# Antibody side-chain replacements against a Streptococcus DUF3850 protein

The target is a DUF3850 domain-containing protein from Streptococcus.

Target sequence: MKKHDLKCHPQYFEAIKNGLKTFECRYNDRGFQVGDQLILREYDSQLGYSGRVLTKTVTYILSDFIGLTDNFVILSLDENSRK

Starting antibody Fv, numbered sequentially along each chain: VH: EVQLQESGPSLVKPSQTLSLTCSVTGDSITRQTWSWIRKFPGNKLEYMGYIDHRGNTDYHPSLKSRISITRDTSKNQYYLQLNSVTTEDTATYYCASLLYGVWGAGTTVTVSS VL: DIVLTQSPATLSVTPGDSVSLSCRASQSIGTSLHWYQQKSHESPRLLIKYVTYLDSGIPSRFSGSGSGTDFTLSINSVETEDFGMYFCQQSKERPLTFGGGTKLEIK

Here is the predicted structure of the unmutated complex.
């Protein structure tokens, strides 16, 4: 399974850390698959990286849904996955 | 926990180069973006620039011609160099991680003959 | 450059009062506004990031509100440890800029 290094804005980072946001919506330029790990690095385009990281496992992928722009997917995240 | 400590001279003569060191503990400097900020007499704060996780820099436009921010990953330190200082560069200088929210204690630098 | 104007410059209060500190941006910055406290002889301390998110360890009597150009830091029932300088800082665009500060002092 692959590891995907992704930037995550602080507001979404906090929501994921607290269990409130259990998904990611991403352009599928990486070929995401169930069982892949997302390495979410807290990042702001003007402030840079904080050094905080969350590691999550992809448990489900929603694709080809009428409300999604082409090549975007919704990735369900394991609530308790940590590396 | 991440901690930062500035070090360097407290007195610099006009036209010389101000050189400061930020020593970082509690995390590797390659994991974050690190900034220099200064506070003038009268409590005005000025963002000076940063060095990112890859060593790329960005500088305040008013300082761009005379500022340099560098790092040494083996020492876990990053540096400020400010050339051609004047008395208007007298300030307390801070190193900081702005998004993480940690600042050093600050070091006061006076530019005077 | 984005100018942040803080008001009032000085706010004199008695412990137990509730207060609001204003930060106004010269153009819209969305929610890219952060608040810092600096007590005498200390370094700045991050209080609130992105308008409303309290940093770890910050007491719940601090809160933030606003968006766009008008932002407020509120302190519910000021304590003696809260006196000092308060700065806002924007991260919408470079160069990053700070407000001129509000001094919170004992009446």
């Amino acid at each position: 399974m692959k590891k995907h290094d992704l930037k995550c804005h602080p507001q979404y980072f906090e929501a994921i850390k607290n269990g409130l946001k259990t998904f990611e919506c991403r352009y599928n330029d990486r070929g995401f698959q169930v069982g892949d790990q997302l390495i979410l690095r807290e990042y702001d385009s003007q402030l840079g990286y904080s050094g905080r990281v969350l590691t999550k496992t992809v448990t489900y992928i929603l694709s080809d849904f009428i409300g999604l722009t082409d090549n975007f997917v919704i990735l369900s995240l394991d609530e308790n996955s940590r590396k | 926990e991440v901690q930062l400590q500035e070090s360097g001279p407290s007195l610099v003569k006009p036209s010389q180069t101000l050189s400061l060191t930020c020593s970082v503990t509690g995390d590797s400097i390659t994991r974050q973006t690190w900034s220099w900020i200064r506070k003038f007499p009268g409590n005005k704060l000025e963002y000076m620039g940063y060095i990112d996780h890859r060593g790329n820099t960005d500088y305040h436009p008013s300082l761009k011609s005379r500022i340099s921010i560098t790092r040494d990953t083996s020492k876990n330190q990053y540096y400020l160099q400010l050339n051609s200082v004047t008395t208007e560069d007298t300030a307390t200088y801070y190193c900081a991680s702005l998004l993480y929210g940690v600042w050093g204690a600050g070091t006061t630098v006076t530019v005077s003959s | 450059d984005i100018v942040l104007t803080q008001s009032p410059a000085t706010l004199s209060v008695t412990p137990g009062d509730s207060v609001s500190l204003s930060c106004r941006a010269s153009q819209s910055i969305g929610t890219s506004l952060h608040w810092y406290q600096q007590k005498s002889h200390e370094s700045p301390r991050l209080l609130i990031k992105y308008v409303t998110y309290l940093d770890s360890g910050i007491p719940s009597r601090f809160s933030g509100s606003g968006s766009g150009t008008d932002f407020t830091l509120s302190i519910n029932s000021v304590e003696t440890e809260d006196f000092g300088m308060y700065f806002c800082q924007q991260s919408k665009e470079r160069p990053l800029t700070f407000g001129g500060g509000t001094k919170l002092e004992i009446k």

All structures and binding outcomes here come from computation, and none was measured experimentally.

Round 1. Replacing light-chain Tyr50 to Gly and Tyr53 to His ranked far worse than the starting template. In CDR-L2, Tyr50 had rested against target His9, Pro10 and Gln11 and hydrogen-bonded to Asp44, while Tyr53 lay against Gln11. The variant could not be placed reliably. Glycine plausibly left a hole, though the histidine may also have contributed.

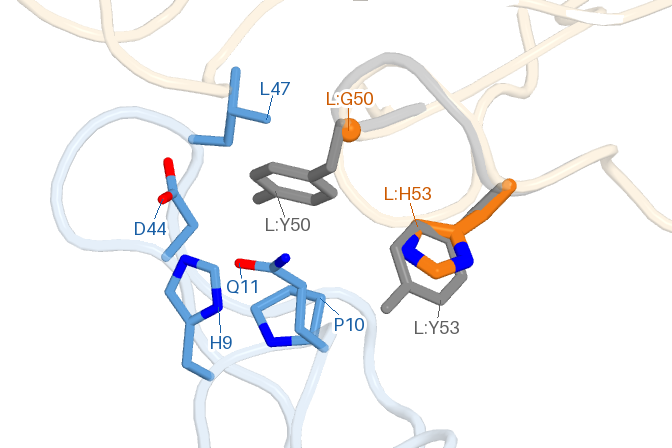
Light-chain Tyr50 to Gly and Tyr53 to His, overlaid on the template's pose near target His9, Pro10, Gln11 and Asp44, with old side chains gray, new ones orange and target residues blue. Dashes in these pictures mark polar contacts in a single prediction; the text counts only contacts that most of the models share.

Round 2. Heavy-chain Tyr100 to Met, paired with light-chain Arg94 to Tyr, reduced predicted binding. In CDR-H3, Tyr100 had covered target Ser50 and Arg52, whereas methionine only grazed Ser50. In CDR-L3, Arg94 had hydrogen-bonded to target Gln46 and the Ser45 backbone, and tyrosine kept neither bond. These losses apparently outweighed a new contact between heavy-chain Leu99 and target Asp44.

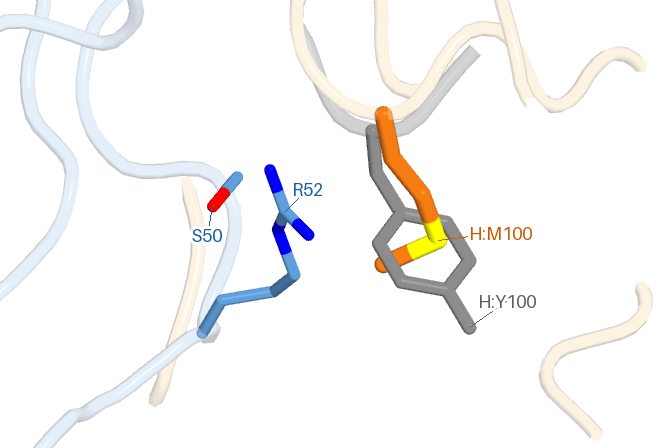
Heavy-chain Tyr100 to Met beside target Ser50 and Arg52.

Round 3. With heavy-chain Leu99 to His and light-chain Arg94 to Thr, the design ranked much lower. Leu99, in CDR-H3, had nestled among target Pro10, Glu42, Tyr43, Leu47 and Ser50. No dependable pose emerged. A polar ring may fit that pocket poorly, and threonine is probably too short to reproduce arginine's hydrogen bonds.

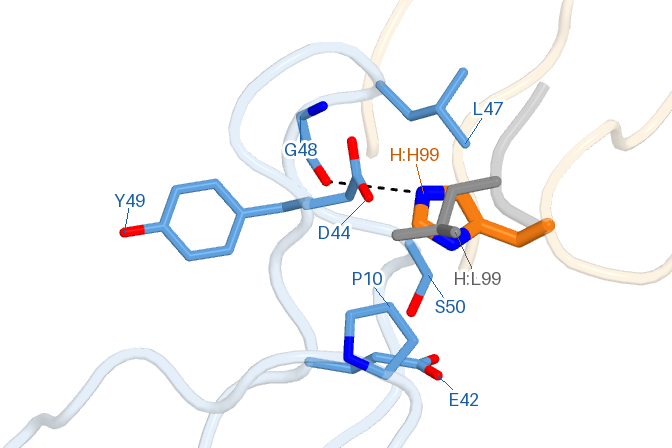
Heavy-chain Leu99 to His among target Pro10, Glu42, Leu47 and Ser50.

Round 4. Light-chain Tyr53 to Met was predicted to bind better and became the template. Tyrosine had contacted only target Gln11, while methionine reached both Gln11 and Glu14. Its flexible side chain probably followed the surface of this helix more closely.

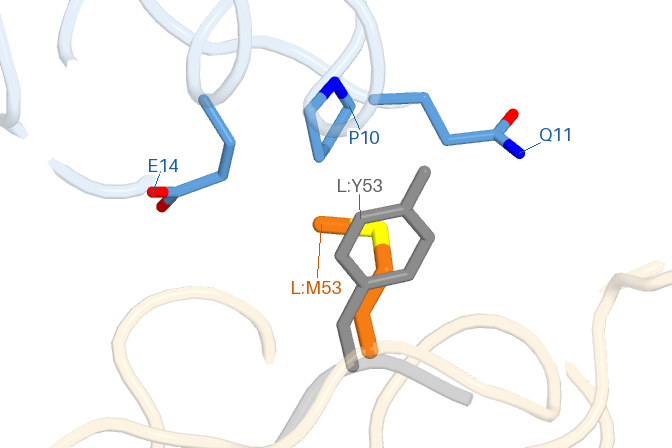
Light-chain Tyr53 to Met near target Pro10, Gln11 and Glu14.

Round 5. The combination of light-chain Tyr50 to Trp and Arg94 to Glu was expected to hurt greatly. Tyr50 had contacted target His9, Pro10 and Asp44, and Arg94 had bonded to Ser45 and Gln46, but the variant's placement was uncertain. Tryptophan may have been too bulky, or glutamate unwelcome near the acidic target Asp44.

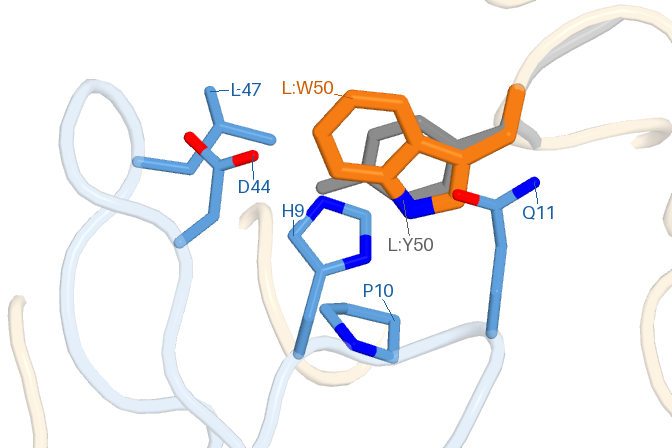
Light-chain Tyr50 to Trp, overlaid on the template's pose near target His9, Pro10 and Asp44.

Round 6. Light-chain Lys92 to Arg left predicted binding essentially unchanged, so the template stayed. Both side chains merely brushed target Gln46. The replacement preserved the positive charge at a CDR-L3 position on the fringe of the interface.

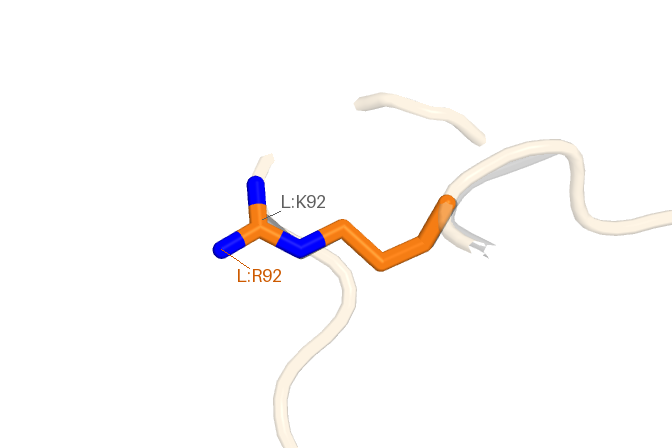
Light-chain Lys92 to Arg, with no target residue near enough to draw.

Round 7. Heavy-chain Gln32 to Ala together with Tyr100 to Arg ranked higher, and both were carried forward. In CDR-H1, alanine still touched target Ser50 but gave up glutamine's hydrogen bond to its backbone and the contact with Gly51. Arg100 kept Ser50 but lost Arg52, and heavy-chain Arg31 lost a hydrogen bond to the target Gly51 backbone. These losses did not explain the gain, although later models showed Arg100 bonding to the Ser50 backbone and lying against Arg52.

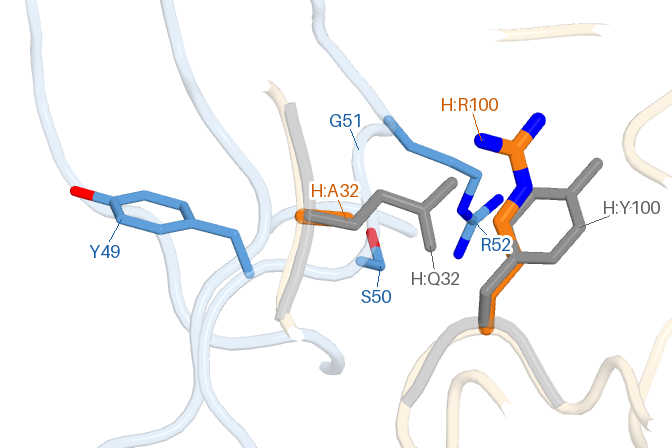
Heavy-chain Gln32 to Ala and Tyr100 to Arg near target Ser50, Gly51 and Arg52.

Round 8. Light-chain Met53 to Trp plus Arg94 to His ranked about level with the template and was not kept. Tryptophan covered target Gln11 and Glu14, as methionine had. Histidine leaned on target Gln46 and bonded to its backbone, standing in for arginine's hydrogen bond to that residue. Similar contacts fitted the similar ranking.

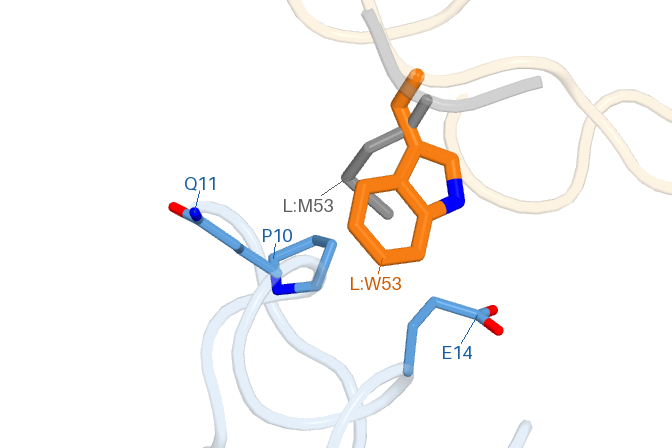
Light-chain Met53 to Trp near target Gln11 and Glu14.

Round 9. Heavy-chain Arg31 to Ser, Asp52 to Asn and Ser97 to Gly, with light-chain Tyr50 to Phe, improved predicted binding and formed the next template. The heavy-chain positions had little or no target contact before or after. Phe50 sat against target Pro10 and Asp44, without tyrosine's hydrogen bond or His9 contact, so the hydroxyl seemed dispensable. Light-chain Met53 gained target Pro10, while some contacts with Asp44, Leu47 and Gly48 disappeared elsewhere. No single replacement could be credited.

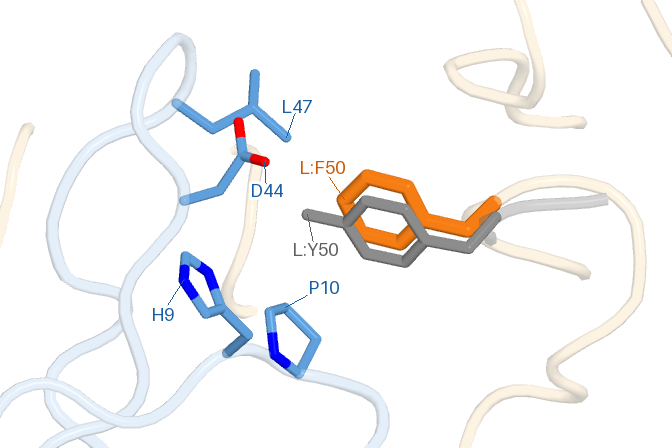
Light-chain Tyr50 to Phe near target His9, Pro10 and Asp44.

Round 10. Heavy-chain Ser31 to Val and Leu98 to Tyr, with light-chain Phe50 to Ile and Glu93 to Gln, ranked far lower. Val31 and Gln93 remained peripheral, Tyr98 kept leucine's contact with target Leu47, and Ile50 traded Asp44 for Gln11. Heavy-chain Thr33 gained target Leu47 and Arg100 shifted from Ser50 to Gly51, while Leu99 lost Glu42 and Tyr43. Unseating that leucine may have been the main cost.

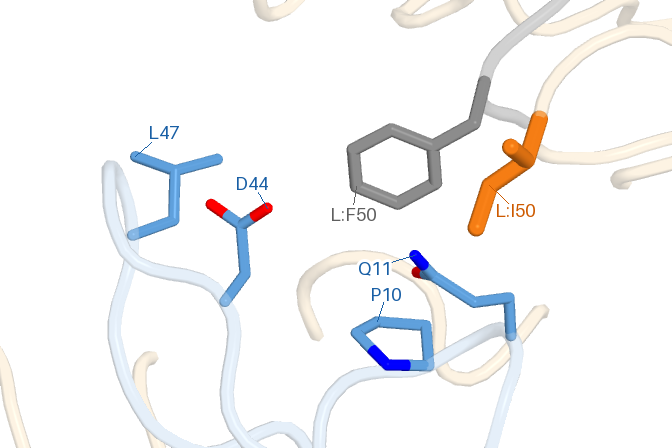
Light-chain Phe50 to Ile near target Pro10, Gln11 and Asp44.

Round 11. Predicted binding fell sharply with heavy-chain Leu98 to Met, Leu99 to Phe and Arg100 to Ile, plus light-chain Phe50 to Val. The original residues had spanned the site from target Pro10 to Arg52, and the variant had no trustworthy pose. Phenylalanine may have crowded the pocket, and isoleucine's side chain could not supply arginine's hydrogen bond to the target Ser50 backbone, but the effects were inseparable.

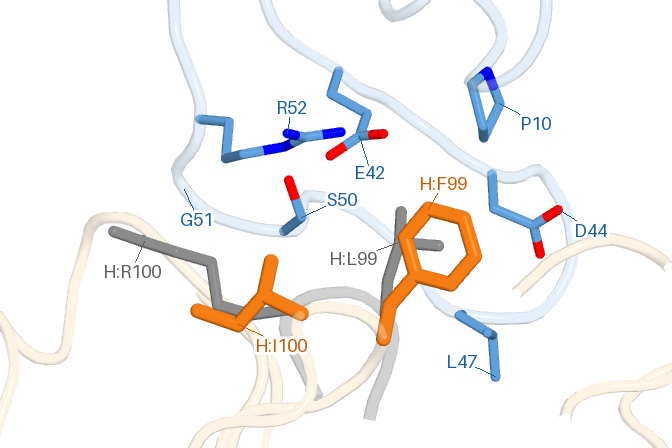
Heavy-chain Leu99 to Phe and Arg100 to Ile near target Pro10, Glu42, Leu47, Ser50 and Arg52.

Round 12. Light-chain Phe50 to Ile and Ser91 to Gly were together expected to hurt. Isoleucine held target Pro10 but lost Asp44, and glycine surrendered serine's contact with Leu47. Light-chain His34 and Leu96 picked up Leu47, and heavy-chain Leu99 reached Asp44, but this apparently did not compensate for the smaller side chains.

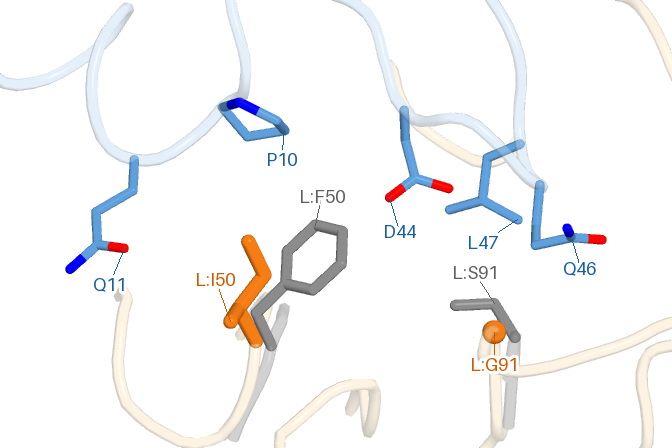
Light-chain Phe50 to Ile and Ser91 to Gly near target Pro10, Asp44 and Leu47.

Round 13. Heavy-chain Ser31 to Arg and Arg100 to Tyr, both returns to starting residues, ranked much worse. Arg31 brought a positive charge close to target Arg41. Tyr100 still lay against target Ser50 and Arg52 but lacked arginine's bond to the Ser50 backbone. Repulsion, the missing bond or both could have been responsible.

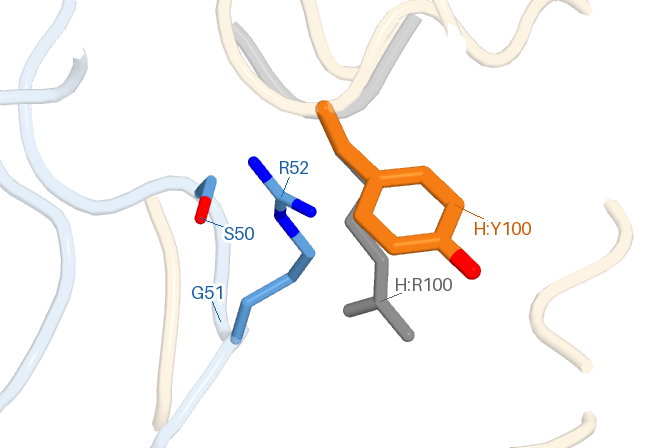
Heavy-chain Arg100 to Tyr beside target Ser50, Gly51 and Arg52.

Round 14. Heavy-chain Leu99 to Gln, on its own, was predicted to bind far worse. Glutamine retained target Leu47 and Ser50 but lost Pro10, Glu42 and Tyr43, and neighboring heavy-chain Leu98 came away from Leu47. The pocket seemed to need leucine's branched, nonpolar shape, consistent with the earlier variants carrying histidine or phenylalanine here.

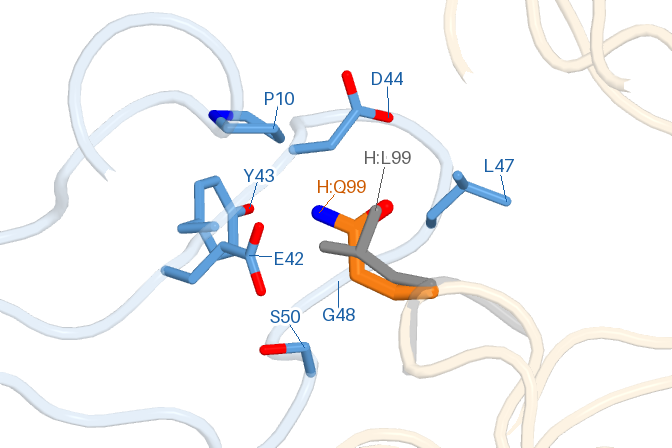
Heavy-chain Leu99 to Gln among target Pro10, Glu42, Tyr43, Leu47 and Ser50.

Round 15. Heavy-chain Thr33 to Leu with light-chain Lys92 to Asn made no clear difference to predicted binding and was not adopted. Leu33 kept the backbone-to-backbone hydrogen bond with target Tyr49 and added contacts with Leu47 and Gly48, while Asn92, like lysine, only skimmed Gln46. The extra packing brought no evident reward.

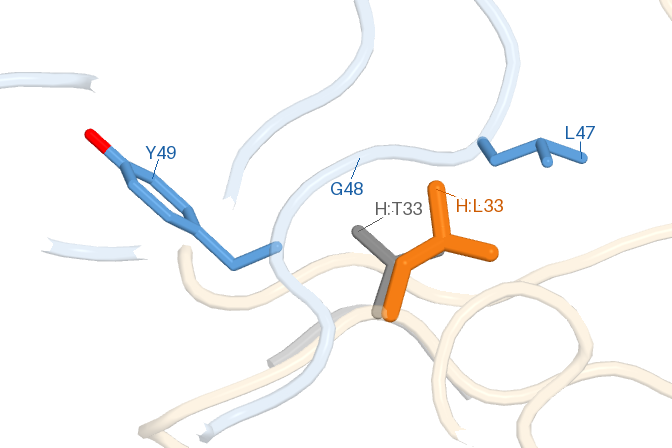
Heavy-chain Thr33 to Leu near target Leu47, Gly48 and Tyr49.

The best design was the template from round 9, which ranked far better than the start and had a confidently predicted interface. It carried heavy-chain Ser31, Ala32, Asn52, Gly97 and Arg100, and light-chain Phe50 and Met53.

Final sequence: VH: EVQLQESGPSLVKPSQTLSLTCSVTGDSITSATWSWIRKFPGNKLEYMGYINHRGNTDYHPSLKSRISITRDTSKNQYYLQLNSVTTEDTATYYCAGLLRGVWGAGTTVTVSS VL: DIVLTQSPATLSVTPGDSVSLSCRASQSIGTSLHWYQQKSHESPRLLIKFVTMLDSGIPSRFSGSGSGTDFTLSINSVETEDFGMYFCQQSKERPLTFGGGTKLEIK

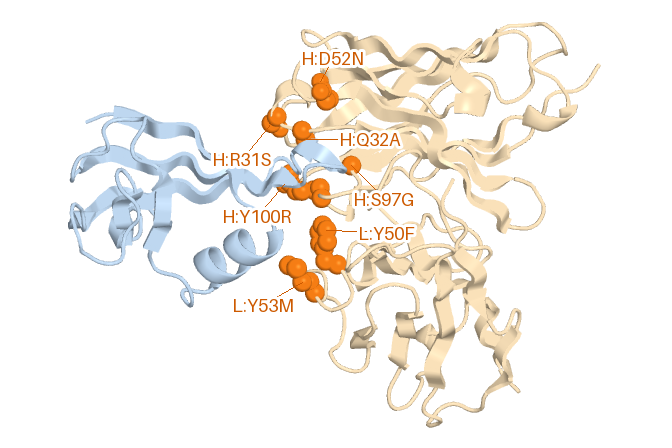
The final complex, with the target pale blue, the antibody pale orange and side chains differing from the start as orange spheres.

The predictions favor an interface centered on heavy-chain Leu99, filling the pocket formed by target Pro10, Glu42, Tyr43, Leu47 and Ser50. Around it, heavy-chain Leu98 and light-chain Ser91 meet target Leu47, heavy-chain Thr33 and His53 engage Tyr49, and light-chain Lys49 forms a salt bridge with Glu42.

On the light chain, they favor phenylalanine at position 50, against target Pro10 and Asp44, and methionine over tyrosine at 53, where it reaches Glu14. On the heavy chain, they favor small residues at 31 and 32 with an arginine at 100 that bonds to the target Ser50 backbone, though these were only tested in combinations.

The main thing to avoid is a polar replacement for heavy-chain Leu99. Less certainly, the predictions also disfavor an aromatic ring there, a smaller or much bulkier residue at light-chain 50, and a positive charge at heavy-chain 31 near target Arg41.